The target was an F-box associated domain-containing protein from Caenorhabditis remanei, or possibly one domain of it. The binding site lay near its N terminus and comprised an exposed strand, the flanking loops and a nearby helix.

Target sequence: MEIDCKSVVLRKNLIWDMKWNVFLQKWIAMETNQNLEYLELDHRELNVFRHRVLYGIPHEVVDEGVKRVLKIRSDATQEIRGGIDIKRIDGKTATFFEYRTTRIQFLAMSVH

Starting design, a 92-residue minibinder: DNEKIAKELKKLVKKYLKKGESVDVYAAGKNSHLFEFRKNGKVISEIHMEIHPDDTIDLEAEGFGISLKMLSELTKKLIKIHKKIRKLEKKQ

Structure prediction before any mutation:
């Protein structure tokens, strides 16, 4: 499924975890969504996301001691600790992390 | 023309409406469109799309009934429309 976006923010939707699994497999293979830089989904714990969405997808759980400054929406940046990395076949990395604003928490992905 | 674009985008998303649902599409700026999906007079979901000069899209969507298939068709259509408009406007 290709939505051809640079940044995608989805809230309060009912898109199944299996749909996201297929979405990410195609992104990894560079079949779809090659311009995607940021994805923000309804909050779920990283470990839940790992088990339910990243099933069958090679990934690395990054140590909590590792700090990285990643781009989020609107060209802003966020320092994160740890996260979960997947690699696209061209070498780009997508990092999943839990992201919190003042009132709302999300599951975010940033491509770097 | 943002109003013409809004009408085309509305036609495209109408096929995803279920019984009792309606959609309105508004121009929300020069390169932005807001979609309001309603059921029984209440907004049940929204989409906001902004397209940039390089044909990249920022998309924000909230609510029930939003599918990846619908978003895919919307973004592809919007990109095609913008490319066509640029070709017509430049001529050189």
């Amino acid at each position: 499924m290709e939505i051809d976006c640079k940044s995608v923010v989805l809230r309060k939707n009912l898109i199944w975890d299996m749909k996201w699994n297929v979405f990410l497999q195609k992104w990894i293979a560079m079949e779809t969504n090659q311009n995607l830089e940021y994805l923000e989904l309804d909050h779920r714990e990283l470990n839940v996301f790992r088990h339910r969405v990243l099933y069958g997808i090679p990934h690395e759980v990054v140590d909590e001691g590792v700090k990285r400054v990643l781009k989020i929406r609107s060209d802003a940046t966020q320092e994160i600790r740890g996260g979960i990395d997947i690699k696209r076949i061209d070498g780009k990395t997508a990092t999943f992390f839990e992201y919190r604003t003042t009132r709302i928490q999300f599951l975010a992905m940033s491509v770097h | 023309d943002n109003e013409k674009i809004a009408k085309e985008l509305k036609k495209l998303v109408k096929k995803y409406l279920k019984k009792g649902e309606s959609v309105d599409v508004y121009a929300a700026g020069k390169n932005s469109h807001l979609f309001e999906f309603r059921k029984n007079g209440k907004v049940i979901s929204e989409i906001h799309m902004e397209i940039h000069p390089d044909d990249t899209i920022d998309l924000e969507a909230e609510g029930f009934g939003i599918s990846l298939k619908m978003l895919s068709e919307l973004t592809k259509k919007l990109i095609k429309i913008h490319k066509k408009i640029r070709k017509l406007e430049k001529k050189q």

All structures and binding outcomes were predicted by computer, and none was measured. In the starting model, the binder's fourth strand (T56 to E62) paired with the target's strand through backbone hydrogen bonds. A loop then led into the binder's second helix, which lay against target residues M1 to C5, I15 and W20. Each mutant was made from the best design so far, called the template, and compared with it. Residues below belong to the binder unless assigned to the target.

The binder was first altered by L to G at position 59, A to V at 61, F to W at 64 and L to Y at 68. Its predicted grip on the target was greatly loosened. No reliable complex emerged, so new contacts could not be assessed. Glycine removed the strand side chain that had rested on target C5, and tyrosine put a larger, more polar group where L68 had met target M1, I15 and W20. Either could have contributed.

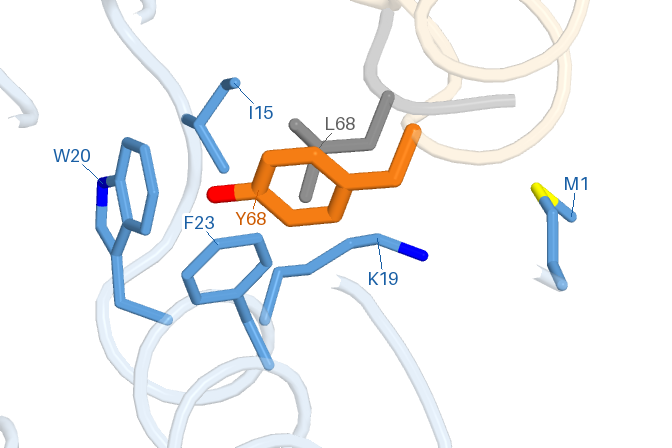
L to Y at position 68 near target M1, I15 and W20, with the old side chain gray, the new one orange and target residues blue. Throughout, dashed lines are the polar contacts of just the one model drawn; some don't hold up in repeat predictions, and the text doesn't count them.

L to W at position 59, L to F at 68 and S to Q at 72 were predicted to cause a severe impairment. The model could not place this mutant with confidence. All three side chains grew, which may have crowded the target's N terminus, where S72 had touched target M1 and hydrogen-bonded to the backbone of target E2.

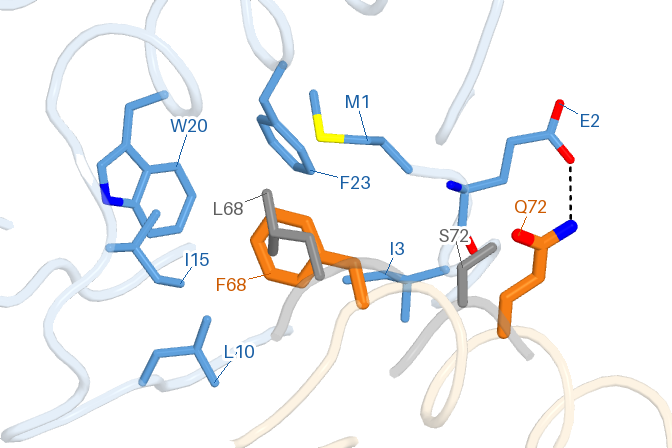
L to F at position 68 and S to Q at 72, near target M1, E2, I15 and W20.

When the binder underwent I to M at position 57, F to K at 64 and S to T at 67, its complex was predicted to form more readily. M57 kept the packing on target C5 and the strand pairing. In the loop, K64 still lay against target L14, as lysine's long aliphatic stem allows, and gained a backbone hydrogen bond to target K12. L71 newly reached target L10, while position 67 made no lasting contact with either side chain. The benefit could not be assigned to one mutation, and all three entered the template.

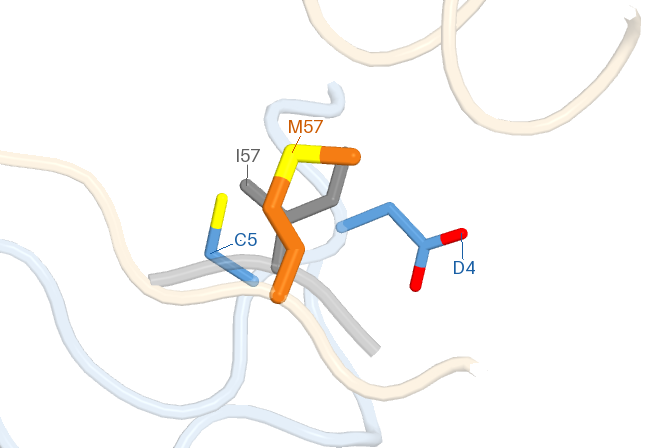
I to M at position 57, beside target D4 and C5.

The mutant with T to S at position 56, M to A at 57 and L to V at 59 was expected to bind less avidly than the template. The smaller strand residues still touched target K6 and C5, and V59 added target V8. However, position 57 lost its backbone bond to target S7, and in the helix S72 left target M1 and I79 left target D4, although T75 picked up the latter. Shorter side chains may have filled the space between strand and helix less well.

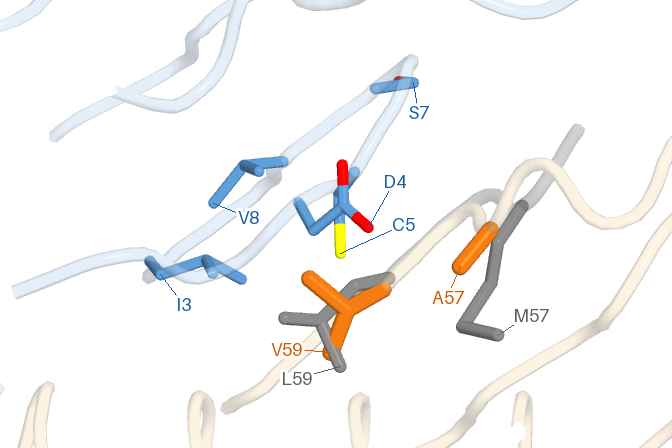
L to V at position 59 and M to A at 57, near target C5, S7 and V8.

With G to N at position 63, K to F at 64 and L to I at 68, the computed affinity came out far behind the template's. The loop kept its backbone bonds, but F64 did not pack on target L14 as K64 had. I68 held target M1 and I15 while losing target W20, and L71 lost target L10. Isoleucine branches closer to the backbone than leucine and may have fitted this hydrophobic patch poorly.

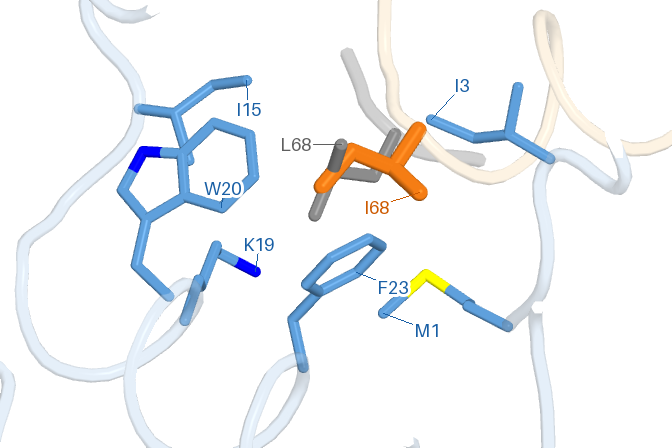
L to I at position 68, near target M1, I15 and W20.

The next mutant carried E to W at position 60, G to V at 63, K to S at 69 and T to E at 75. Its modelled grip was much weaker, and no dependable pose was found. T75 had hydrogen-bonded to the backbone of target I3 and packed on target I3 and C5. Glutamate lacks its hydroxyl and would bring negative charge close to target E2 and D4, one of several possible causes.

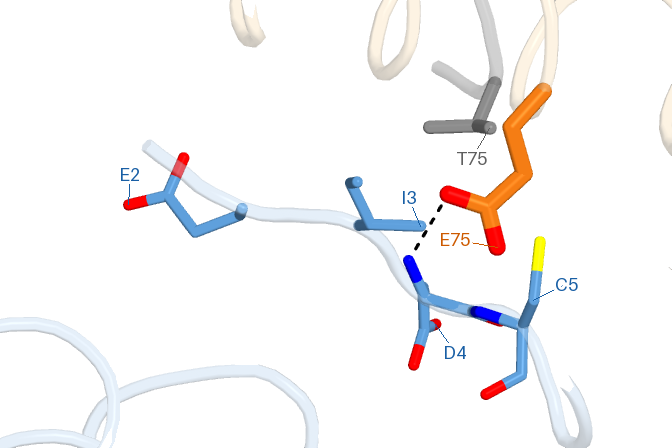
T to E at position 75, beside target E2, I3, D4 and C5.

D to Q at position 58, A to L at 61, E to M at 62 and K to L at 64 amounted to a probable major impairment. The binding geometry was left unresolved. Methionine could not replace the salt bridge from E62 to target K12, and leucine added bulk where the backbone of A61 had paired with target V9 and R11.

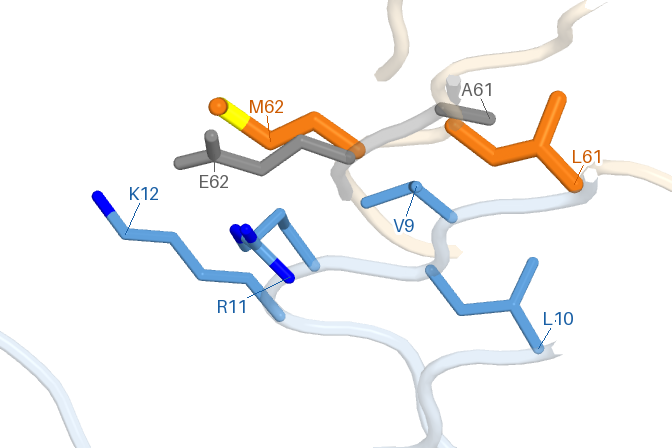
A to L at position 61 and E to M at 62, along target V9 to K12.

Given E to W at position 60, L to I at 68 and S to Y at 72, the complex was predicted to form far less readily. W60 still packed on target V9. I68 traded target M1 for target K19 and F23, while Y72 reached target T32 and gave up both target M1 and the bond to target E2. K69 also lost target M1. The new contacts apparently did not compensate for releasing the target's N terminus.

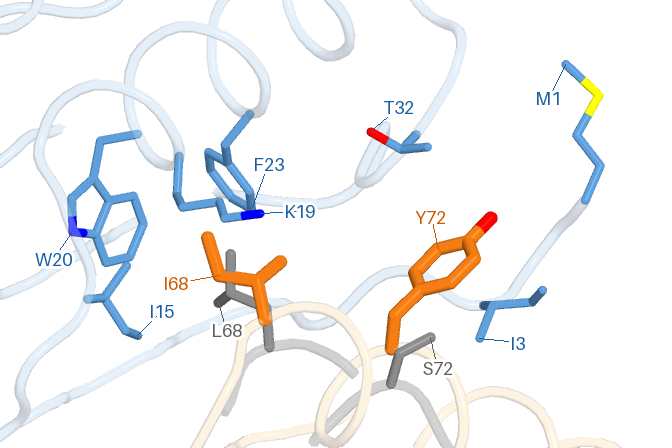
L to I at position 68 and S to Y at 72, with target M1, K19, F23 and T32.

The mutant combining V to A at position 13, T to S at 75, I to K at 79 and H to N at 82 was predicted to bind more avidly than the template. I79 had only packed against target D4, whereas K79 added a salt bridge and a hydrogen bond to that residue's backbone. S75 gave up threonine's packing but kept the bond to target I3. Positions 13 and 82 had no persistent target contact before or after. Pairing lysine with the acidic residue was the most plausible explanation, though it was not tested alone. All four mutations were carried into the new template.

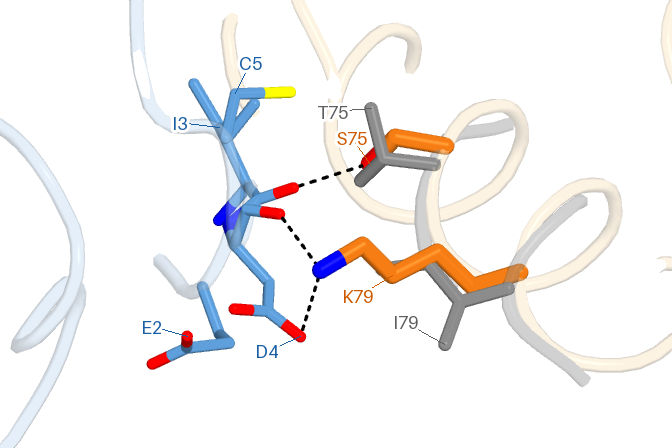
T to S at position 75 and I to K at 79, beside target I3 and D4.

After D to S at position 58, I to N at 66, K to V at 69 and S to L at 72, the predicted affinity fell well short of the template's. S58 only grazed the target strand, and N66 lost isoleucine's faint contact with target N13 and I15. L72, having no hydroxyl, lost the bond to target E2 and packed on target F23. Positions 68, 69 and 72 all left target M1, and S75 lost its bond, suggesting that the helix no longer held the target's N terminus.

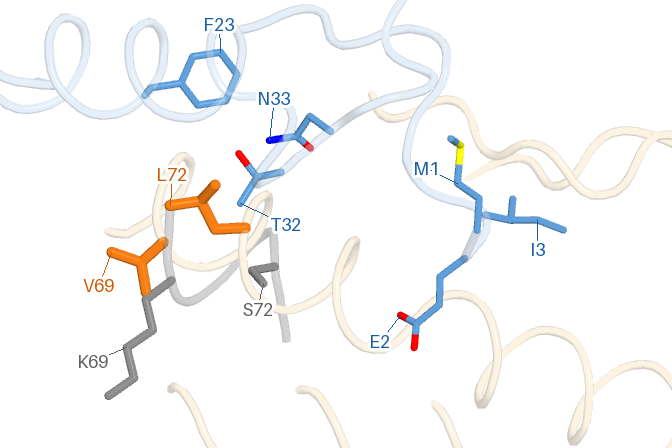
S to L at position 72 and K to V at 69, with target M1, E2 and F23.

The template was then altered by D to N at position 58, E to D at 60, G to L at 63 and K to R at 64. Its computed grip slackened sharply. N58 stayed on target S7, and D60 formed a salt bridge with target R11 in place of target R73. L63 gained packing on target L10, N13 and I15, but L68 lost target W20 and L71 lost target L10, as though the added bulk had displaced the helix. R64 left target L14 and brought its positive charge close to that of target K12.

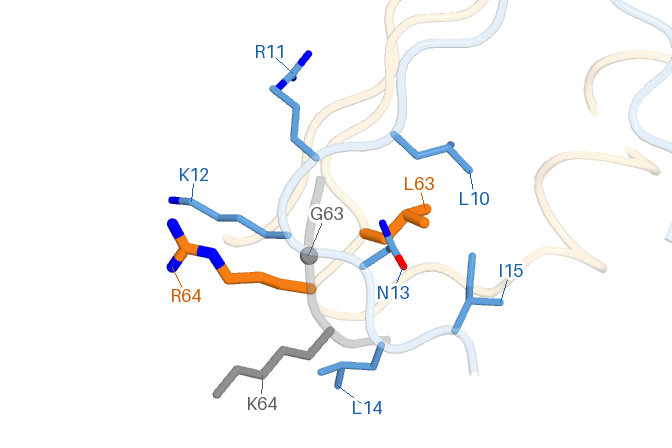
G to L at position 63 and K to R at 64, along target L10 to I15.

For T to I at position 56, D to G at 58, L to M at 59 and K to G at 69, the prediction was a large impairment. I56 remained on target K6, and M59 kept its strand bonds and added target I3. The glycines barely reached target S7 and M1, on which the old side chains had packed. These modest contact changes did not fully explain the result, although glycine tends to destabilize both strands and helices.

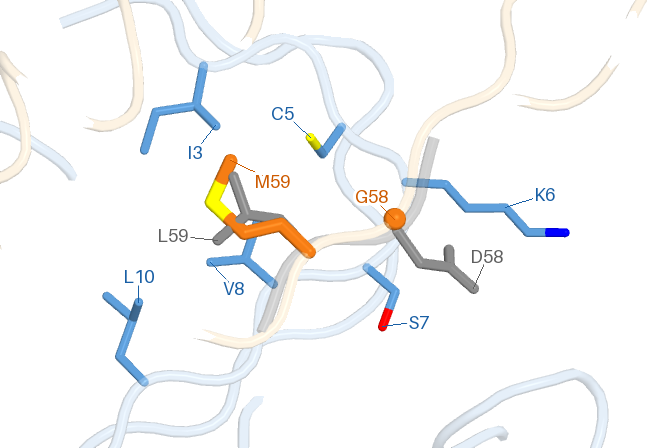
L to M at position 59 and D to G at 58, near target I3, C5 and S7.

If the binder carried L to V at position 17, G to N at 63, L to I at 68 and K to S at 69, its complex was expected to form much less readily. Position 17 lay outside the interface, and N63 kept the backbone bond to target R11. I68 lost target M1 and W20 while gaining target I3, and the short S69 scarcely touched target M1. Poorer coverage of this hydrophobic patch was again a likely factor.

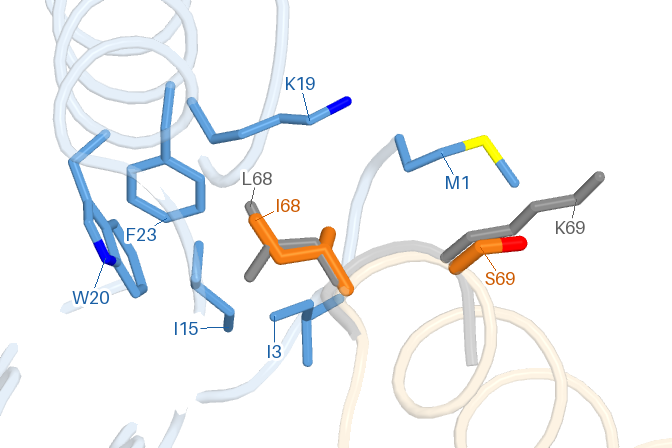
L to I at position 68 and K to S at 69, near target M1, I3, I15 and W20.

The mutant with D to E at position 58, A to Y at 61 and E to Y at 62 was predicted to bind far less avidly than the template. The binder shifted, with E58 moving from target S7 to V9 and D54 meeting target S74. Y61 contacted target N13 and I15 instead of pairing with target V9 and R11, and Y62 lost the salt bridge to target K12. The bulky rings may have pushed the strand out of register.

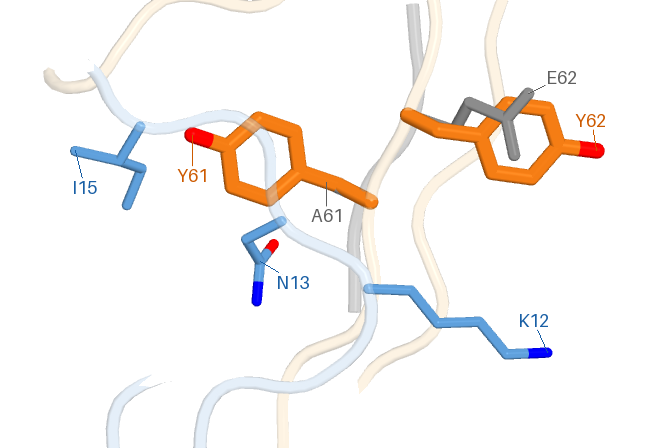
A to Y at position 61 and E to Y at 62, with the old binder laid onto the new pose near target K12, N13 and I15.

The modelled affinity with L to G at position 59, L to V at 71 and K to E at 76 trailed the template's by a wide margin. No credible complex was obtained. The mutations shortened side chains that had packed on target C5, I3 and L10, and put an acid where K76 had lain against the acidic target E2. Both lost packing and repulsion were plausible.

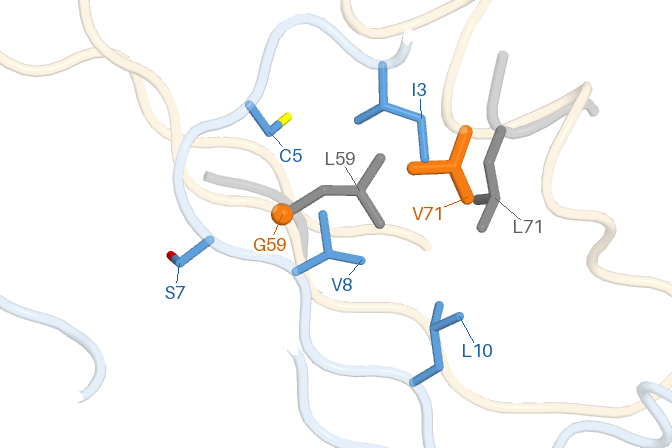
L to G at position 59 and L to V at 71, near target I3, C5 and L10.

Another mutant introduced E to D at position 60, I to D at 66, K to D at 69 and L to V at 71. Its predicted grip was greatly weakened. D66 gained a salt bridge to target K19, but the shorter residues at 60, 69 and 71 all lost steady contact, including the salt bridge to target R73. K64 also released target K12 and L14. The new charge pair apparently could not offset these losses.

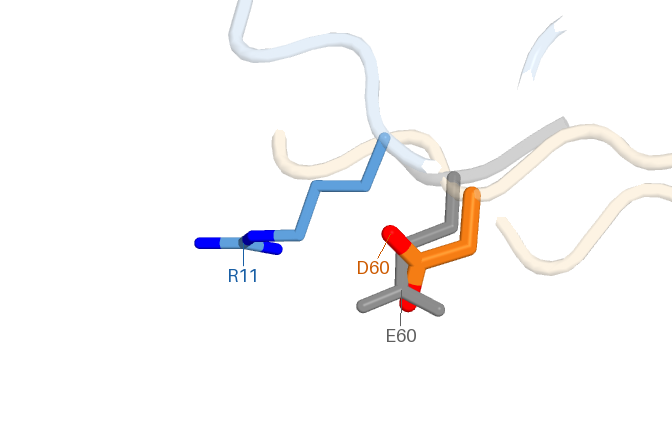
E to D at position 60, with the old binder laid onto the new pose near target R11.

A to E at position 61, I to V at 66 and L to I at 68 were computed to impair binding heavily. The pose was too uncertain to yield contacts. Glutamate placed a larger, charged group at the paired strand position 61, and isoleucine again replaced the leucine facing target M1, I15 and W20, but their effects could not be separated.

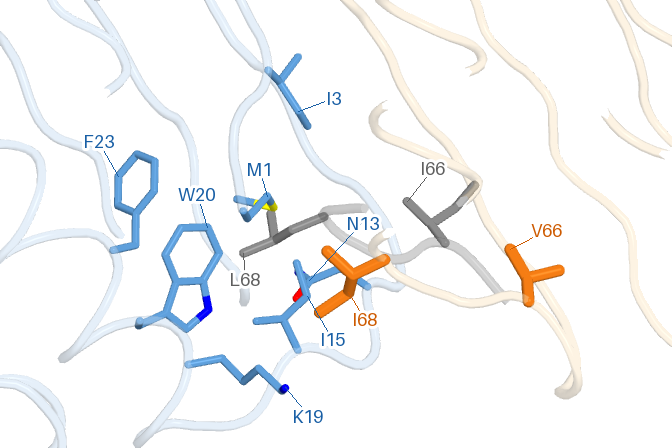
L to I at position 68 and I to V at 66, near target M1, N13, I15 and W20.

The best design overall was the remaining template, which differed from the start by A13, M57, K64, T67, S75, K79 and N82. Its predicted binding was better than the starting design's, and its interface was modelled with confidence.

Final design: DNEKIAKELKKLAKKYLKKGESVDVYAAGKNSHLFEFRKNGKVISEIHMEIHPDDTMDLEAEGKGITLKMLSELSKKLKKINKKIRKLEKKQ

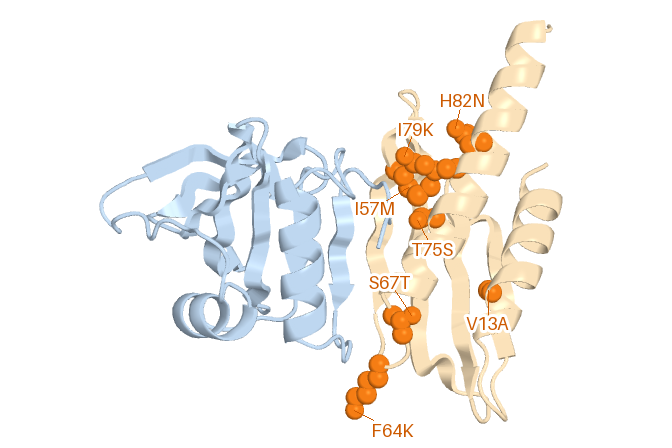
The final complex, with the target pale blue, the binder pale orange and side chains that differ from the start as orange spheres.

Because mutations were always tested in groups, preferences at single positions remained inferences. The predictions favored a strand paired with target K6 to R11 through the backbones of positions 57, 59 and 61, with methionine at 57 and leucine at 59 covering target C5. They favored small residues at the end of that strand, A61 and G63, glutamates at 60 and 62 to meet target R73 and K12, and lysine at 64 against target L14. In the helix, they favored leucines at 68 and 71 for the hydrophobic patch of target M1, I3, L10, I15 and W20, small hydroxyl side chains at 72 and 75 for the target's backbone, and lysines at 69, 76 and 79 along target M1, E2 and D4. The changes to avoid, on these predictions, were bulk at 61, 63 or 72, isoleucine or aromatic rings at 68, shorter side chains at 59, 69 or 71, and acids facing the target's acidic N-terminal segment.